Antibody Fv against a bacterial DUF2283 domain: interface swaps, design by design

The target is a DUF2283 domain-containing protein from bacteria, and the sequence shown may be one domain of it. The binder is an antibody Fv, with a heavy chain variable domain (HC) and a light chain variable domain (LC). Every structure and every verdict here was computed, with the verdicts resting on scores of predicted interfaces; nothing was measured, and whether any design really binds is unknown.

Target sequence: MRVRFDQEADALYVRLDESPVVESEEIRPGVVLDLDQRGEIIGIEMLRIGQRLPTAELKRMEFHLE

Starting design: VH: QVQLKESGPGLVQPSQTLSLTCTVSGFSLSVYEVNWVRQATGRGLEWMGGVNHWGDINYNSALKSRLTITRDTSKSQVFLKMHSLQSEDTATYYCARLFFSPFSDDYNTYAWGQGTTVTVSS VL: DIQMTQSPASLSASLGETVTIECRASEDVRSKLAWYQQKPGKSPQLLIYNANNLETGVPSRFSGSGSGTQYSLKINSLQSEDVASYFCQHSRRAPFTFGGGTKLELK

Folding the sequences together gives this model.
């Protein structure tokens, strides 16, 4: 799983699989699902992320395994 | 200010490899996709392939076996190489932004290059 | 792959007439459909995006309609500058194929 914050695009990207993206669907304003050839969701994009979170919160990530 | 410019040879011999460059300005390749489209004289438009903001490459199925698209984001360039040229490959080649992009406030901008004509002659 | 079938392939009409160009997709394209105008020697220009949205600067006599697999471009009150080729293209899922085109001529 790859997570990227792109400052130029003001976007948070989450990529779950490296299969090529063939289809993208905006399911809500600023939220995009990326699909592979099988129709599986392999990426999530959150646009205008600076309007959703303070910059300090974008630099912090917690990952919990339960 | 969004611009795309195609460059490459105008005349190529059969069986040779075509190499084209699309140089973009006014936008980032890490945010917007770029597509290659060709058109033979008096014919329709054929989508050849494209590279999205992830760097994923998609190809027209009929061309996939002899077509390679790559990019260099730092140089703002997208490249097209096509092997085994034949007379049917004589066309004007365009690079373009073709899709509504939700990735920026400027997401409704479409743009086409001026095109470059490639003649394949024996 | 999604195939686009465009009809008619050519069309002759008189000034002031209303013309309609059809585009059919082999699968639902969810209104992710564009219409382009191309005049001889020029790059294609966008007329309609997302099936029915008029691009900025395009005259209001152009309109798009349709959903699912069936789409139409309508030109009301045909003018001489509308002599061109017209293409549809879907953007639902790669490969992003074009229709075969419609060449519009004046009678």
């Amino acid at each position: 799983m790859r997570v990227r914050f792109d400052q130029e695009a003001d976007a948070l990207y989450v990529r779950l699989d490296e299969s090529p993206v063939v289809e993208s669907e905006e399911i809500r304003p600023g939220v995009v699902l990326d699909l592979d050839q099988r129709g599986e969701i392999i990426g999530i994009e959150m646009l205008r992320i600076g309007q959703r979170l303070p910059t300090a919160e974008l630099k912090r990530m917690e990952f919990h395994l339960e | 200010q969004v611009q795309l410019k195609e460059s490459g040879p105008g005349l190529v011999q059969p069986s040779q490899t075509l190499s084209l460059t699309c140089t973009v300005s006014g936008f980032s390749l890490s945010v917007y996709e770029v597509n290659w489209v060709r058109q033979a004289t008096g014919r329709g438009l054929e989508w050849m392939g494209g590279v999205n903001h992830w760097g994923d490459i998609n190809y027209n199925s009929a061309l996939k076996s002899r077509l390679t698209i790559t990019r260099d984001t730092s140089k703002s360039q997208v490249f097209l190489k096509m092997h085994s040229l034949q007379s049917e490959d004589t066309a004007t080649y365009y690079c373009a932004r073709l899709f509504f992009s939700p990735f920026s406030d400027d997401y409704n901008t479409y743009a086409w290059g001026q095109g470059t004509t490639v003649t394949v002659s024996s | 792959d999604i195939q686009m079938t465009q009809s008619p392939a050519s069309l002759s009409a008189s000034l002031g007439e209303t013309v309609t160009i059809e585009c059919r997709a082999s699968e639902d394209v969810r209104s992710k459909l564009a219409w382009y105008q191309q005049k001889p020697g020029k790059s294609p220009q966008l007329l309609i995006y997302n099936a029915n949205n008029l691009e900025t600067g395009v005259p209001s006599r152009f309109s798009g309609s349709g959903s699912g697999t069936q789409y139409s471009l309508k030109i009301n009150s045909l003018q001489s500058e509308d002599v061109a080729s017209y293409f549809c293209q879907h953007s639902r899922r790669a490969p992003f194929t074009f229709g075969g085109g419609t060449k519009l001529e004046l009678k």

Residues are counted straight along each chain as shown, not by an antibody numbering scheme. In the starting design, HC sat over the target's strands. HC Val31 lay against the target's Ala9, and HC His53 lay against Tyr13 while hydrogen bonding to Glu45. HC Trp54 covered the target's Tyr13, Arg15 and Val21 and hydrogen bonded to Asp34. HC Asp56 formed a salt bridge with Arg15, and its side chain, like that of HC Asn58, hydrogen bonded to the backbone of Val21. HC Pro102 and Phe103 rested on the target's Val32, with Phe103 also reaching Glu45 and Leu47. LC faced an acidic stretch of the target, Glu23 to Glu26: LC Arg92 formed a salt bridge with Glu23, LC Arg93 lay against Val22 and Glu23, LC Lys32 hydrogen bonded to the backbone of Ser24, and LC Ala94 paired with Val22, backbone to backbone.

Each design below carried its swaps on the reference, meaning the best design up to that point.

Design 1 had isoleucine in place of HC Val31, asparagine in place of LC Arg92 and serine in place of LC Arg93. The old residues touched the target's Ala9, Glu23, and Val22 with Glu23, respectively. The set is predicted to be strongly damaging, so the starting design stayed the reference. The model could not settle on a placement, leaving no new contacts to read. A likely factor is the loss of two positive charges beside Glu23.

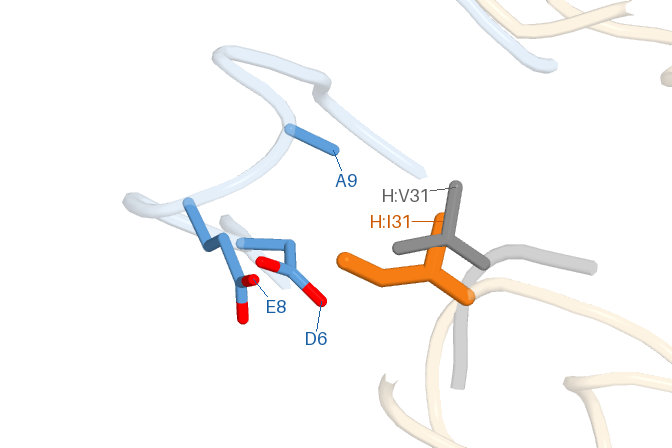
Isoleucine in place of HC Val31, old side chain gray and new one orange, near the target's Asp6, Glu8 and Ala9 in blue. In every panel, a dashed line is a polar contact in that particular model; some don't hold up in repeat predictions, and the text doesn't count them.

Design 2 had lysine in place of HC Asn58, glycine in place of HC Asp105 and lysine in place of LC Arg30. Asn58 had hydrogen bonded to the backbone of the target's Val21; Asp105 only grazed Arg48, and Arg30 grazed Glu23 and Glu25. Predicted affinity was lower, and the reference stood. Lys58 merely skimmed the target's Val21 and Val22, Gly105 still grazed Arg48, and Lys30 gained a salt bridge with Glu23. Elsewhere, LC Ala94 lost its backbone pairing with Val22. Perhaps the longer Lys58 could not sit where Asn58 had.

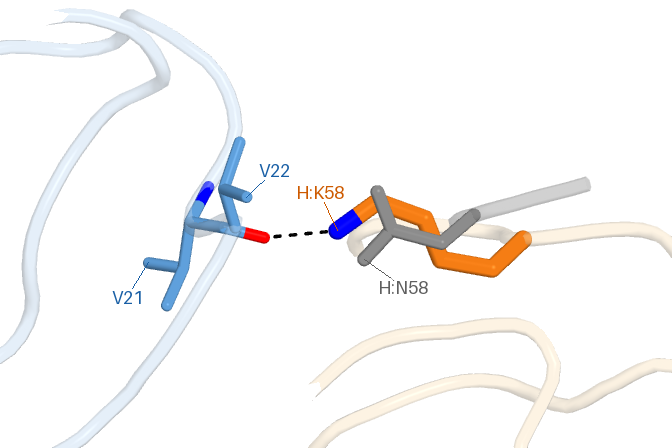
Lysine in place of HC Asn58, near the target's Val21 and Val22.

In design 3, all three swaps were in LC: histidine in place of Lys32, glycine in place of Arg92 and tyrosine in place of Arg93. Lys32 had bonded to the backbone of the target's Ser24, while the two arginines covered Val22 and Glu23. The calculation strongly disfavored the set, and the reference was kept. Again no reliable placement emerged. Glycine and tyrosine carry no positive charge to offer Glu23, which may be part of the reason.

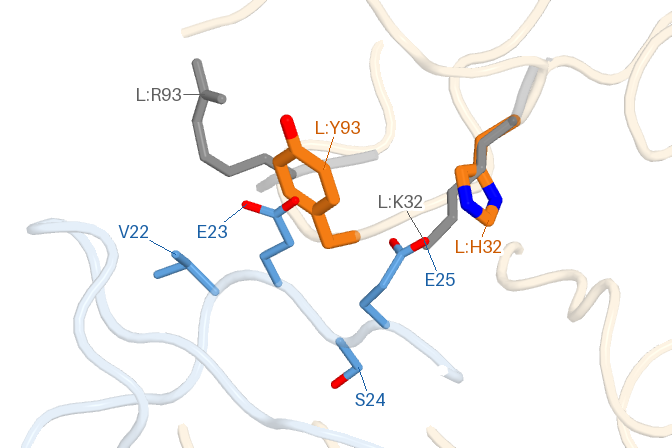
Tyrosine in place of LC Arg93 and histidine in place of LC Lys32, laid onto the earlier design's pose, near the target's Val22, Glu23, Ser24 and Glu25.

Design 4 had tyrosine in place of HC Pro102 and valine in place of HC Phe103. Pro102 had rested on the target's Val32, and Phe103 on Val32, Glu45 and Leu47. The pair is predicted to be advantageous, and this design became the reference. Tyr102 kept Val32, added Glu26 and made a hydrogen bond to Arg48 through its own backbone; Val103 moved to Ala9, and HC Trp54 now also lay against Asp34. Tyrosine's larger surface may explain the wider reach, though the two swaps were not separated.

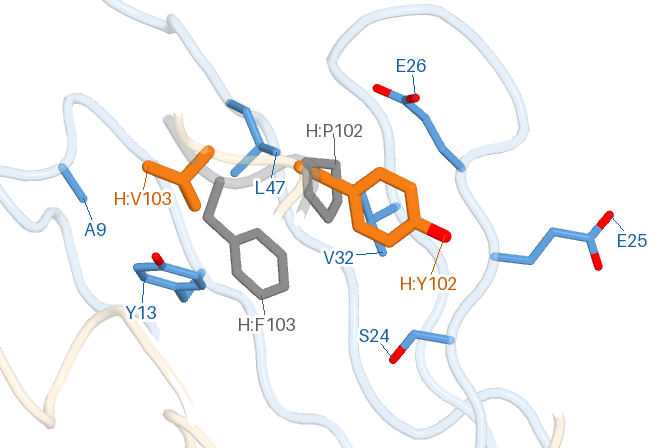
Valine in place of HC Phe103 and tyrosine in place of HC Pro102, near the target's Ala9, Tyr13, Ser24, Glu25, Glu26, Val32 and Leu47.

Design 5 had aspartate in place of both HC Asn52 and HC Asn58, and threonine in place of LC Arg92. Asn52 had brushed the target's Val21, Asn58 had bonded to that residue's backbone, and Arg92 had held its salt bridge with Glu23. The set is predicted to be severely deleterious, so design 4 remained the reference. The placement was lost, and no contacts can be compared. Uncharged Thr92 cannot replace the charge pairing with Glu23, a plausible contributor.

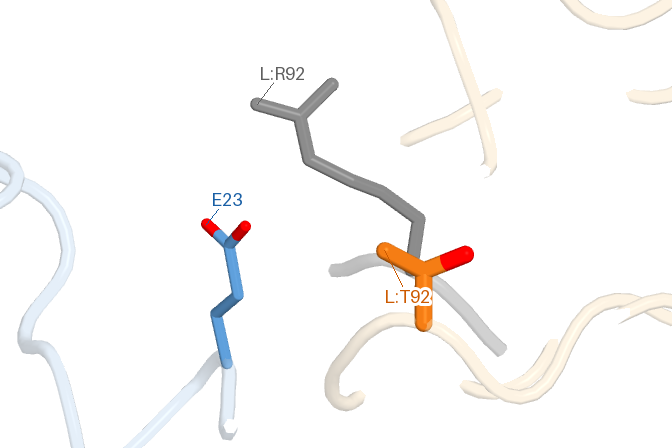
Threonine in place of LC Arg92, laid onto the earlier design's pose, near the target's Glu23.

Design 6 had threonine in place of both HC Ser30 and HC Val31, and valine in place of LC Ala94. Ser30 had grazed the target's Arg4 and Asp6, Val31 had lain against Ala9, and Ala94 had paired with and covered Val22. Predicted affinity was higher, and the design became the reference. Thr30 hydrogen bonded to Arg4 through its backbone, Thr31 exchanged Ala9 for a hydrogen bond to Asp6, and Val94 kept both contacts with Val22. Valine offers more nonpolar surface to Val22 than alanine, which may have helped; the contacts do not show which swap mattered.

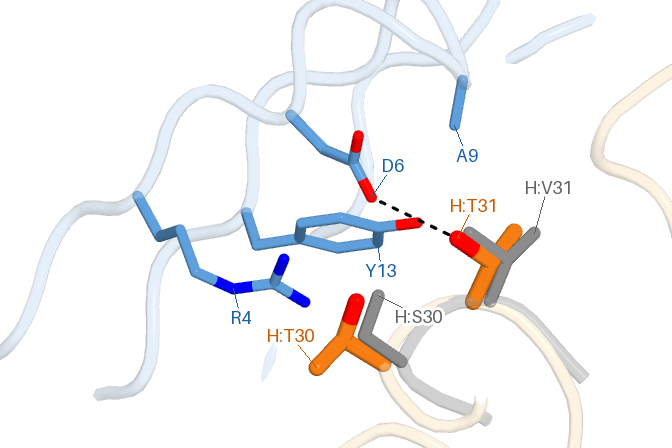
Threonine in place of HC Val31 and of HC Ser30, near the target's Arg4, Asp6, Ala9 and Tyr13.

Design 7 changed HC only, with valine in place of Asn58, phenylalanine in place of Val103 and glycine in place of Asn108. Asn58 held the backbone of the target's Val21; Val103 lay against Ala9 and Leu47, with a backbone hydrogen bond to Arg48; Asn108 had no steady contact. The calculation disfavored the set, and the reference did not change. Val58 only skimmed the target's Pro20 and Val21, and Phe103 lost steady contact altogether. HC Thr31 picked up Glu8, but HC Trp54 and Tyr102 each gave up ground. Valine's nonpolar side chain cannot make the hydrogen bond that Asn58 made, a likely part of the cost.

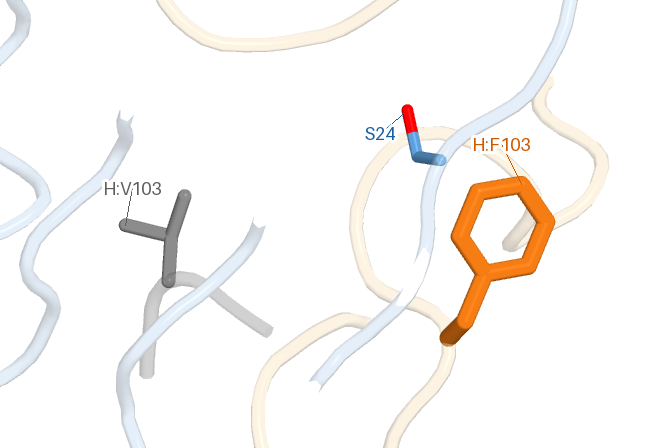
Phenylalanine in place of HC Val103, with the old binder laid onto the new pose, near the target's Ser24.

Design 8 had valine in place of HC Thr31, alanine in place of HC Phe99 and aspartate in place of LC Glu55. Thr31 had bonded to the target's Asp6, Phe99 had grazed Ser24, and Glu55 had touched nothing steadily. The set is predicted to be beneficial, and it became the reference. Val31 returned to Ala9, Ala99 and Asp55 had no steady contact, and HC Asp105 now lay against Arg48. Nonpolar valine is a natural match for Ala9, but the other two swaps may also have contributed.

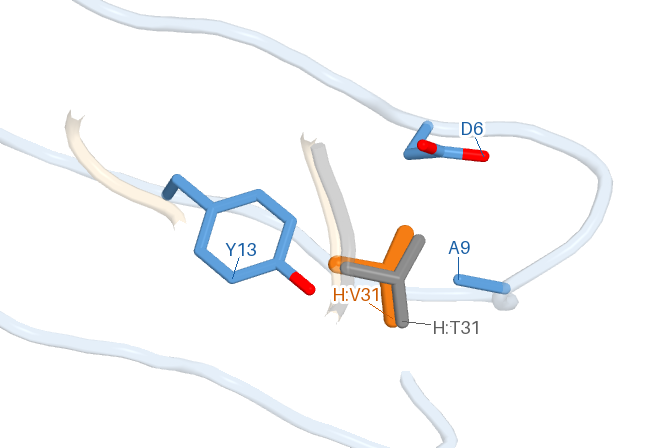
Valine in place of HC Thr31, near the target's Asp6, Ala9 and Tyr13.

Design 9 had tyrosine in place of HC Asp56 and lysine in place of LC Arg30. Asp56 had its salt bridge with the target's Arg15, lay against Pro20 and bonded to the backbone of Val21; Arg30 formed salt bridges with Glu23 and Glu25. The pair is predicted to be severely damaging, and design 8 stayed the reference. Tyr56 covered the target's Arg15, Glu18 and Pro20 and hydrogen bonded to Glu18, while Lys30 kept both salt bridges. The likelier problem is that neutral tyrosine left Arg15 without its charged partner.

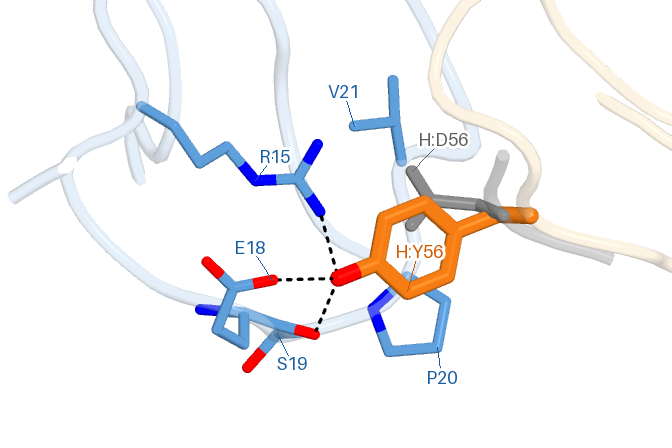
Tyrosine in place of HC Asp56, near the target's Arg15, Glu18, Ser19, Pro20 and Val21.

Design 10 had three aromatic swaps in HC: tyrosine in place of Val31, phenylalanine in place of Trp54 and phenylalanine in place of Tyr102. Val31 touched the target's Ala9; Trp54 spread over Tyr13, Val14, Arg15, Val21, Asp34 and Gly43 and bonded to Asp34; Tyr102 met Glu26 and Val32, with its backbone bonded to Arg48. Predicted affinity was far lower, so the reference held. Tyr31 added a hydrogen bond to Asp6, but Phe54 covered less of the target, and Phe102 lost the bond to Arg48. Phenylalanine is smaller than tryptophan and cannot hydrogen bond to Asp34 through its side chain, which may account for some of the loss.

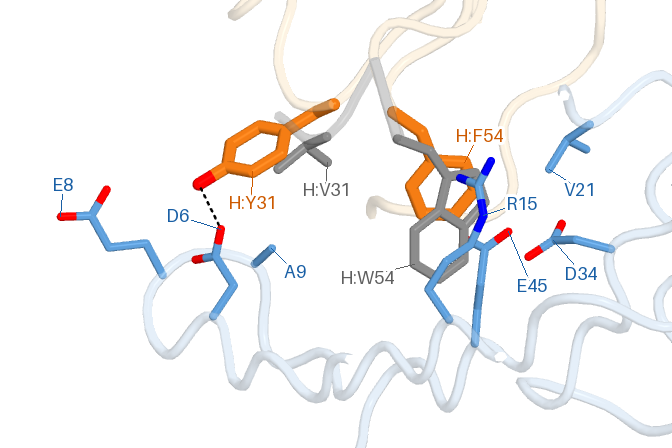
Phenylalanine in place of HC Trp54 and tyrosine in place of HC Val31, near the target's Asp6, Glu8, Ala9, Arg15, Val21, Asp34 and Glu45.

Design 11 had aspartate in place of HC Tyr102 and tyrosine in place of HC Ser104. Tyr102 had the contacts just described, and Ser104 only grazed the target's Arg48. The pair is predicted to be deleterious, and the reference was unchanged. Asp102 formed a salt bridge with Arg48 but came close to Glu26, while Tyr104 settled against Ala9. Repulsion between the two acids, Asp102 and the target's Glu26, may have outweighed the new salt bridge.

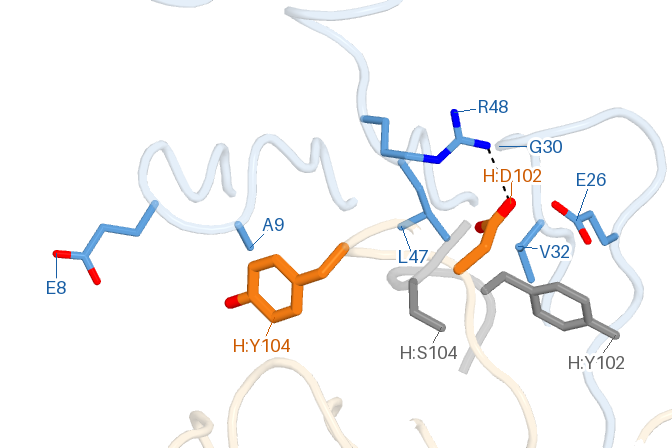
Aspartate in place of HC Tyr102 and tyrosine in place of HC Ser104, near the target's Glu8, Ala9, Glu26, Gly30, Val32, Leu47 and Arg48.

Design 12 had threonine in place of HC Val31, valine in place of HC Asn58 and alanine in place of LC Val94. The old residues touched the target's Ala9, the backbone of Val21, and Val22, in that order. The calculation disfavored this set too, leaving design 8 as the reference. Thr31 and Val58 made only glancing contacts, and Ala94 kept the backbone pairing but not the side-chain contact with Val22. HC Asn52 did gain a hydrogen bond to the backbone of Val21. Alanine's smaller side chain probably left Val22 less well covered.

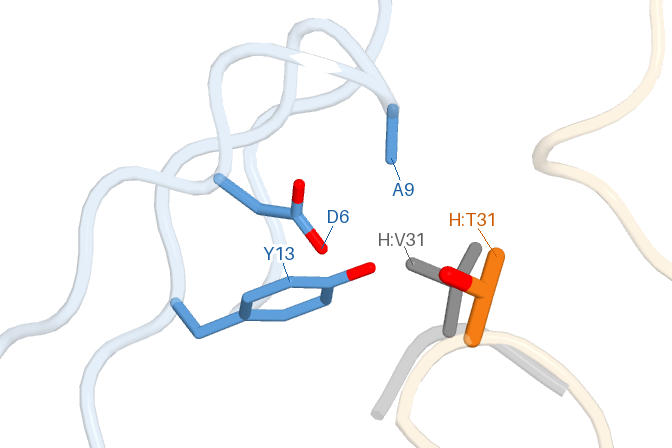
Threonine in place of HC Val31, near the target's Asp6, Ala9 and Tyr13.

Design 13 had alanine in place of HC Val31, asparagine in place of LC Arg30 and phenylalanine in place of LC Arg93. Val31 lay on the target's Ala9, Arg30 bridged to Glu23 and Glu25, and Arg93 rested on Glu23. The set is predicted to be strongly deleterious, and the reference stayed put. Ala31 just grazed Tyr13, Asn30 just grazed Glu25, and Phe93 still lay against Glu23. HC Asn58 also lost its bond to Val21. Asparagine has no charge with which to hold the two glutamates, a probable weakness.

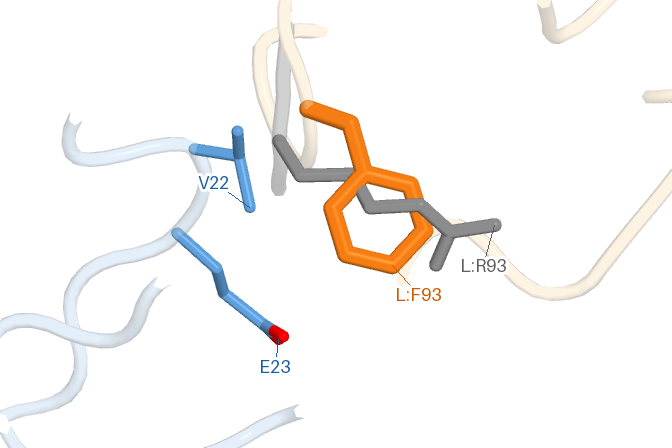
Phenylalanine in place of LC Arg93, near the target's Val22 and Glu23.

Design 14 had threonine in place of HC Trp54, phenylalanine in place of HC Asp56 and leucine in place of HC Val103. These replaced the broad tryptophan contact, the salt bridge with the target's Arg15, and a residue lying against Leu47 with its backbone bonded to Arg48. Predicted affinity was far lower, and the reference was retained. No dependable placement remained to examine. Threonine is much too small to cover what tryptophan covered, which may be one cause.

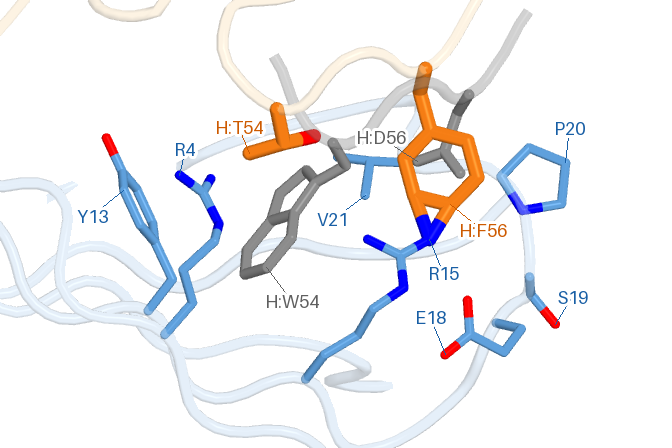
Threonine in place of HC Trp54 and phenylalanine in place of HC Asp56, near the target's Arg4, Tyr13, Arg15, Glu18, Ser19, Pro20 and Val21.

Design 15 had tyrosine in place of HC Trp54, isoleucine in place of HC Asp56 and tyrosine in place of LC Arg93. The residues replaced were the same tryptophan and aspartate, plus the arginine resting on the target's Glu23. The set is predicted to be severely damaging, so the reference did not move. The placement was again uncertain. Isoleucine cannot pair with the charge on Arg15, which is a reasonable suspect, though not an isolated one.

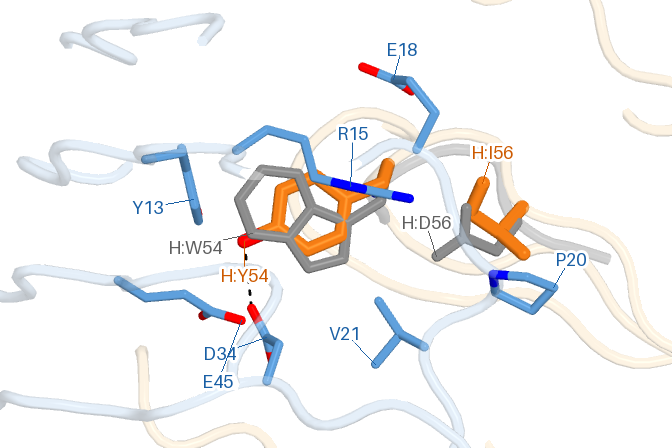
Tyrosine in place of HC Trp54 and isoleucine in place of HC Asp56, near the target's Tyr13, Arg15, Glu18, Pro20, Val21, Asp34 and Glu45.

Design 16 had tyrosine in place of HC Val103, lysine in place of LC Arg30 and tyrosine in place of LC Val94. Val103 touched the target's Leu47 and Arg48, Arg30 bridged to Glu23 and Glu25, and Val94 paired with and covered Val22. Predicted affinity was lower, and the reference stood. Yet Tyr103 added contacts with Ala9, including a hydrogen bond to its backbone, and the two LC swaps kept their old contacts. What disappeared was HC Val31's contact with Ala9; the bulkier Tyr103 may have crowded it out.

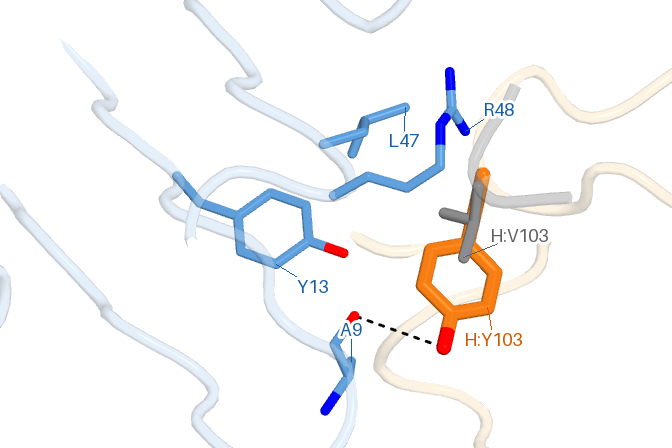
Tyrosine in place of HC Val103, near the target's Ala9, Tyr13, Leu47 and Arg48.

The best design overall was therefore design 8, whose predicted affinity is far higher than that of the starting design. It differs from the start by threonine at HC 30, alanine at HC 99, tyrosine at HC 102, valine at HC 103, aspartate at LC 55 and valine at LC 94.

Final design: VH: QVQLKESGPGLVQPSQTLSLTCTVSGFSLTVYEVNWVRQATGRGLEWMGGVNHWGDINYNSALKSRLTITRDTSKSQVFLKMHSLQSEDTATYYCARLAFSYVSDDYNTYAWGQGTTVTVSS VL: DIQMTQSPASLSASLGETVTIECRASEDVRSKLAWYQQKPGKSPQLLIYNANNLDTGVPSRFSGSGSGTQYSLKINSLQSEDVASYFCQHSRRVPFTFGGGTKLELK

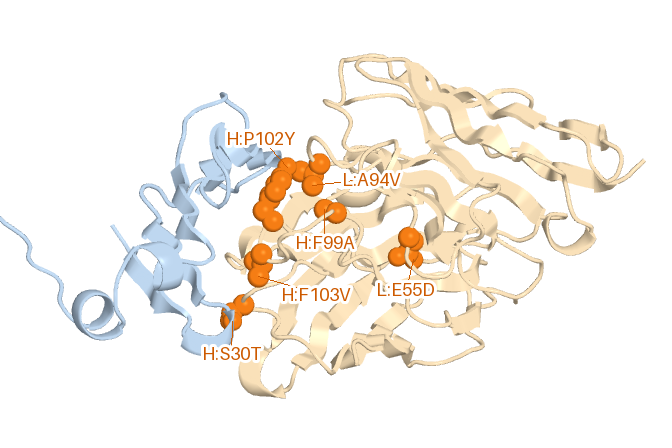
The whole final complex, target pale blue and binder pale orange, with the side chains that differ from the start shown as orange spheres.

What does this target want from a binder? Almost every swap was tested in company, so these lessons are what the predictions favor, not proven effects of single residues. On HC, they favor a broad tryptophan at 54 that can also hydrogen bond to the target's Asp34; phenylalanine, threonine and tyrosine all appeared in strongly disfavored sets. They favor aspartate at 56, opposite Arg15, since every neutral replacement fared badly, and asparagine at 58, bonded to the backbone of Val21. Near Ala9, valine at 31 looks best, although threonine was once part of an advantageous set. Tyrosine at 102 and valine at 103 arrived together, and later changes at either position came with lower predicted affinity.

On LC, the target's glutamates call for positive charge. Arginine is favored at 30, 92 and 93; lysine at 30 kept its salt bridges but never appeared in an advantageous set. Lysine at 32 was tested only once, in a poor set. At 94, a mid-sized nonpolar valine suits Val22 better than alanine or tyrosine, as far as mixed sets can tell. The things to avoid are removing charge opposite Arg15 or the glutamates, placing an acid near Glu26, and trading the tryptophan for a smaller side chain. Added contacts alone are no guarantee, as design 16 showed.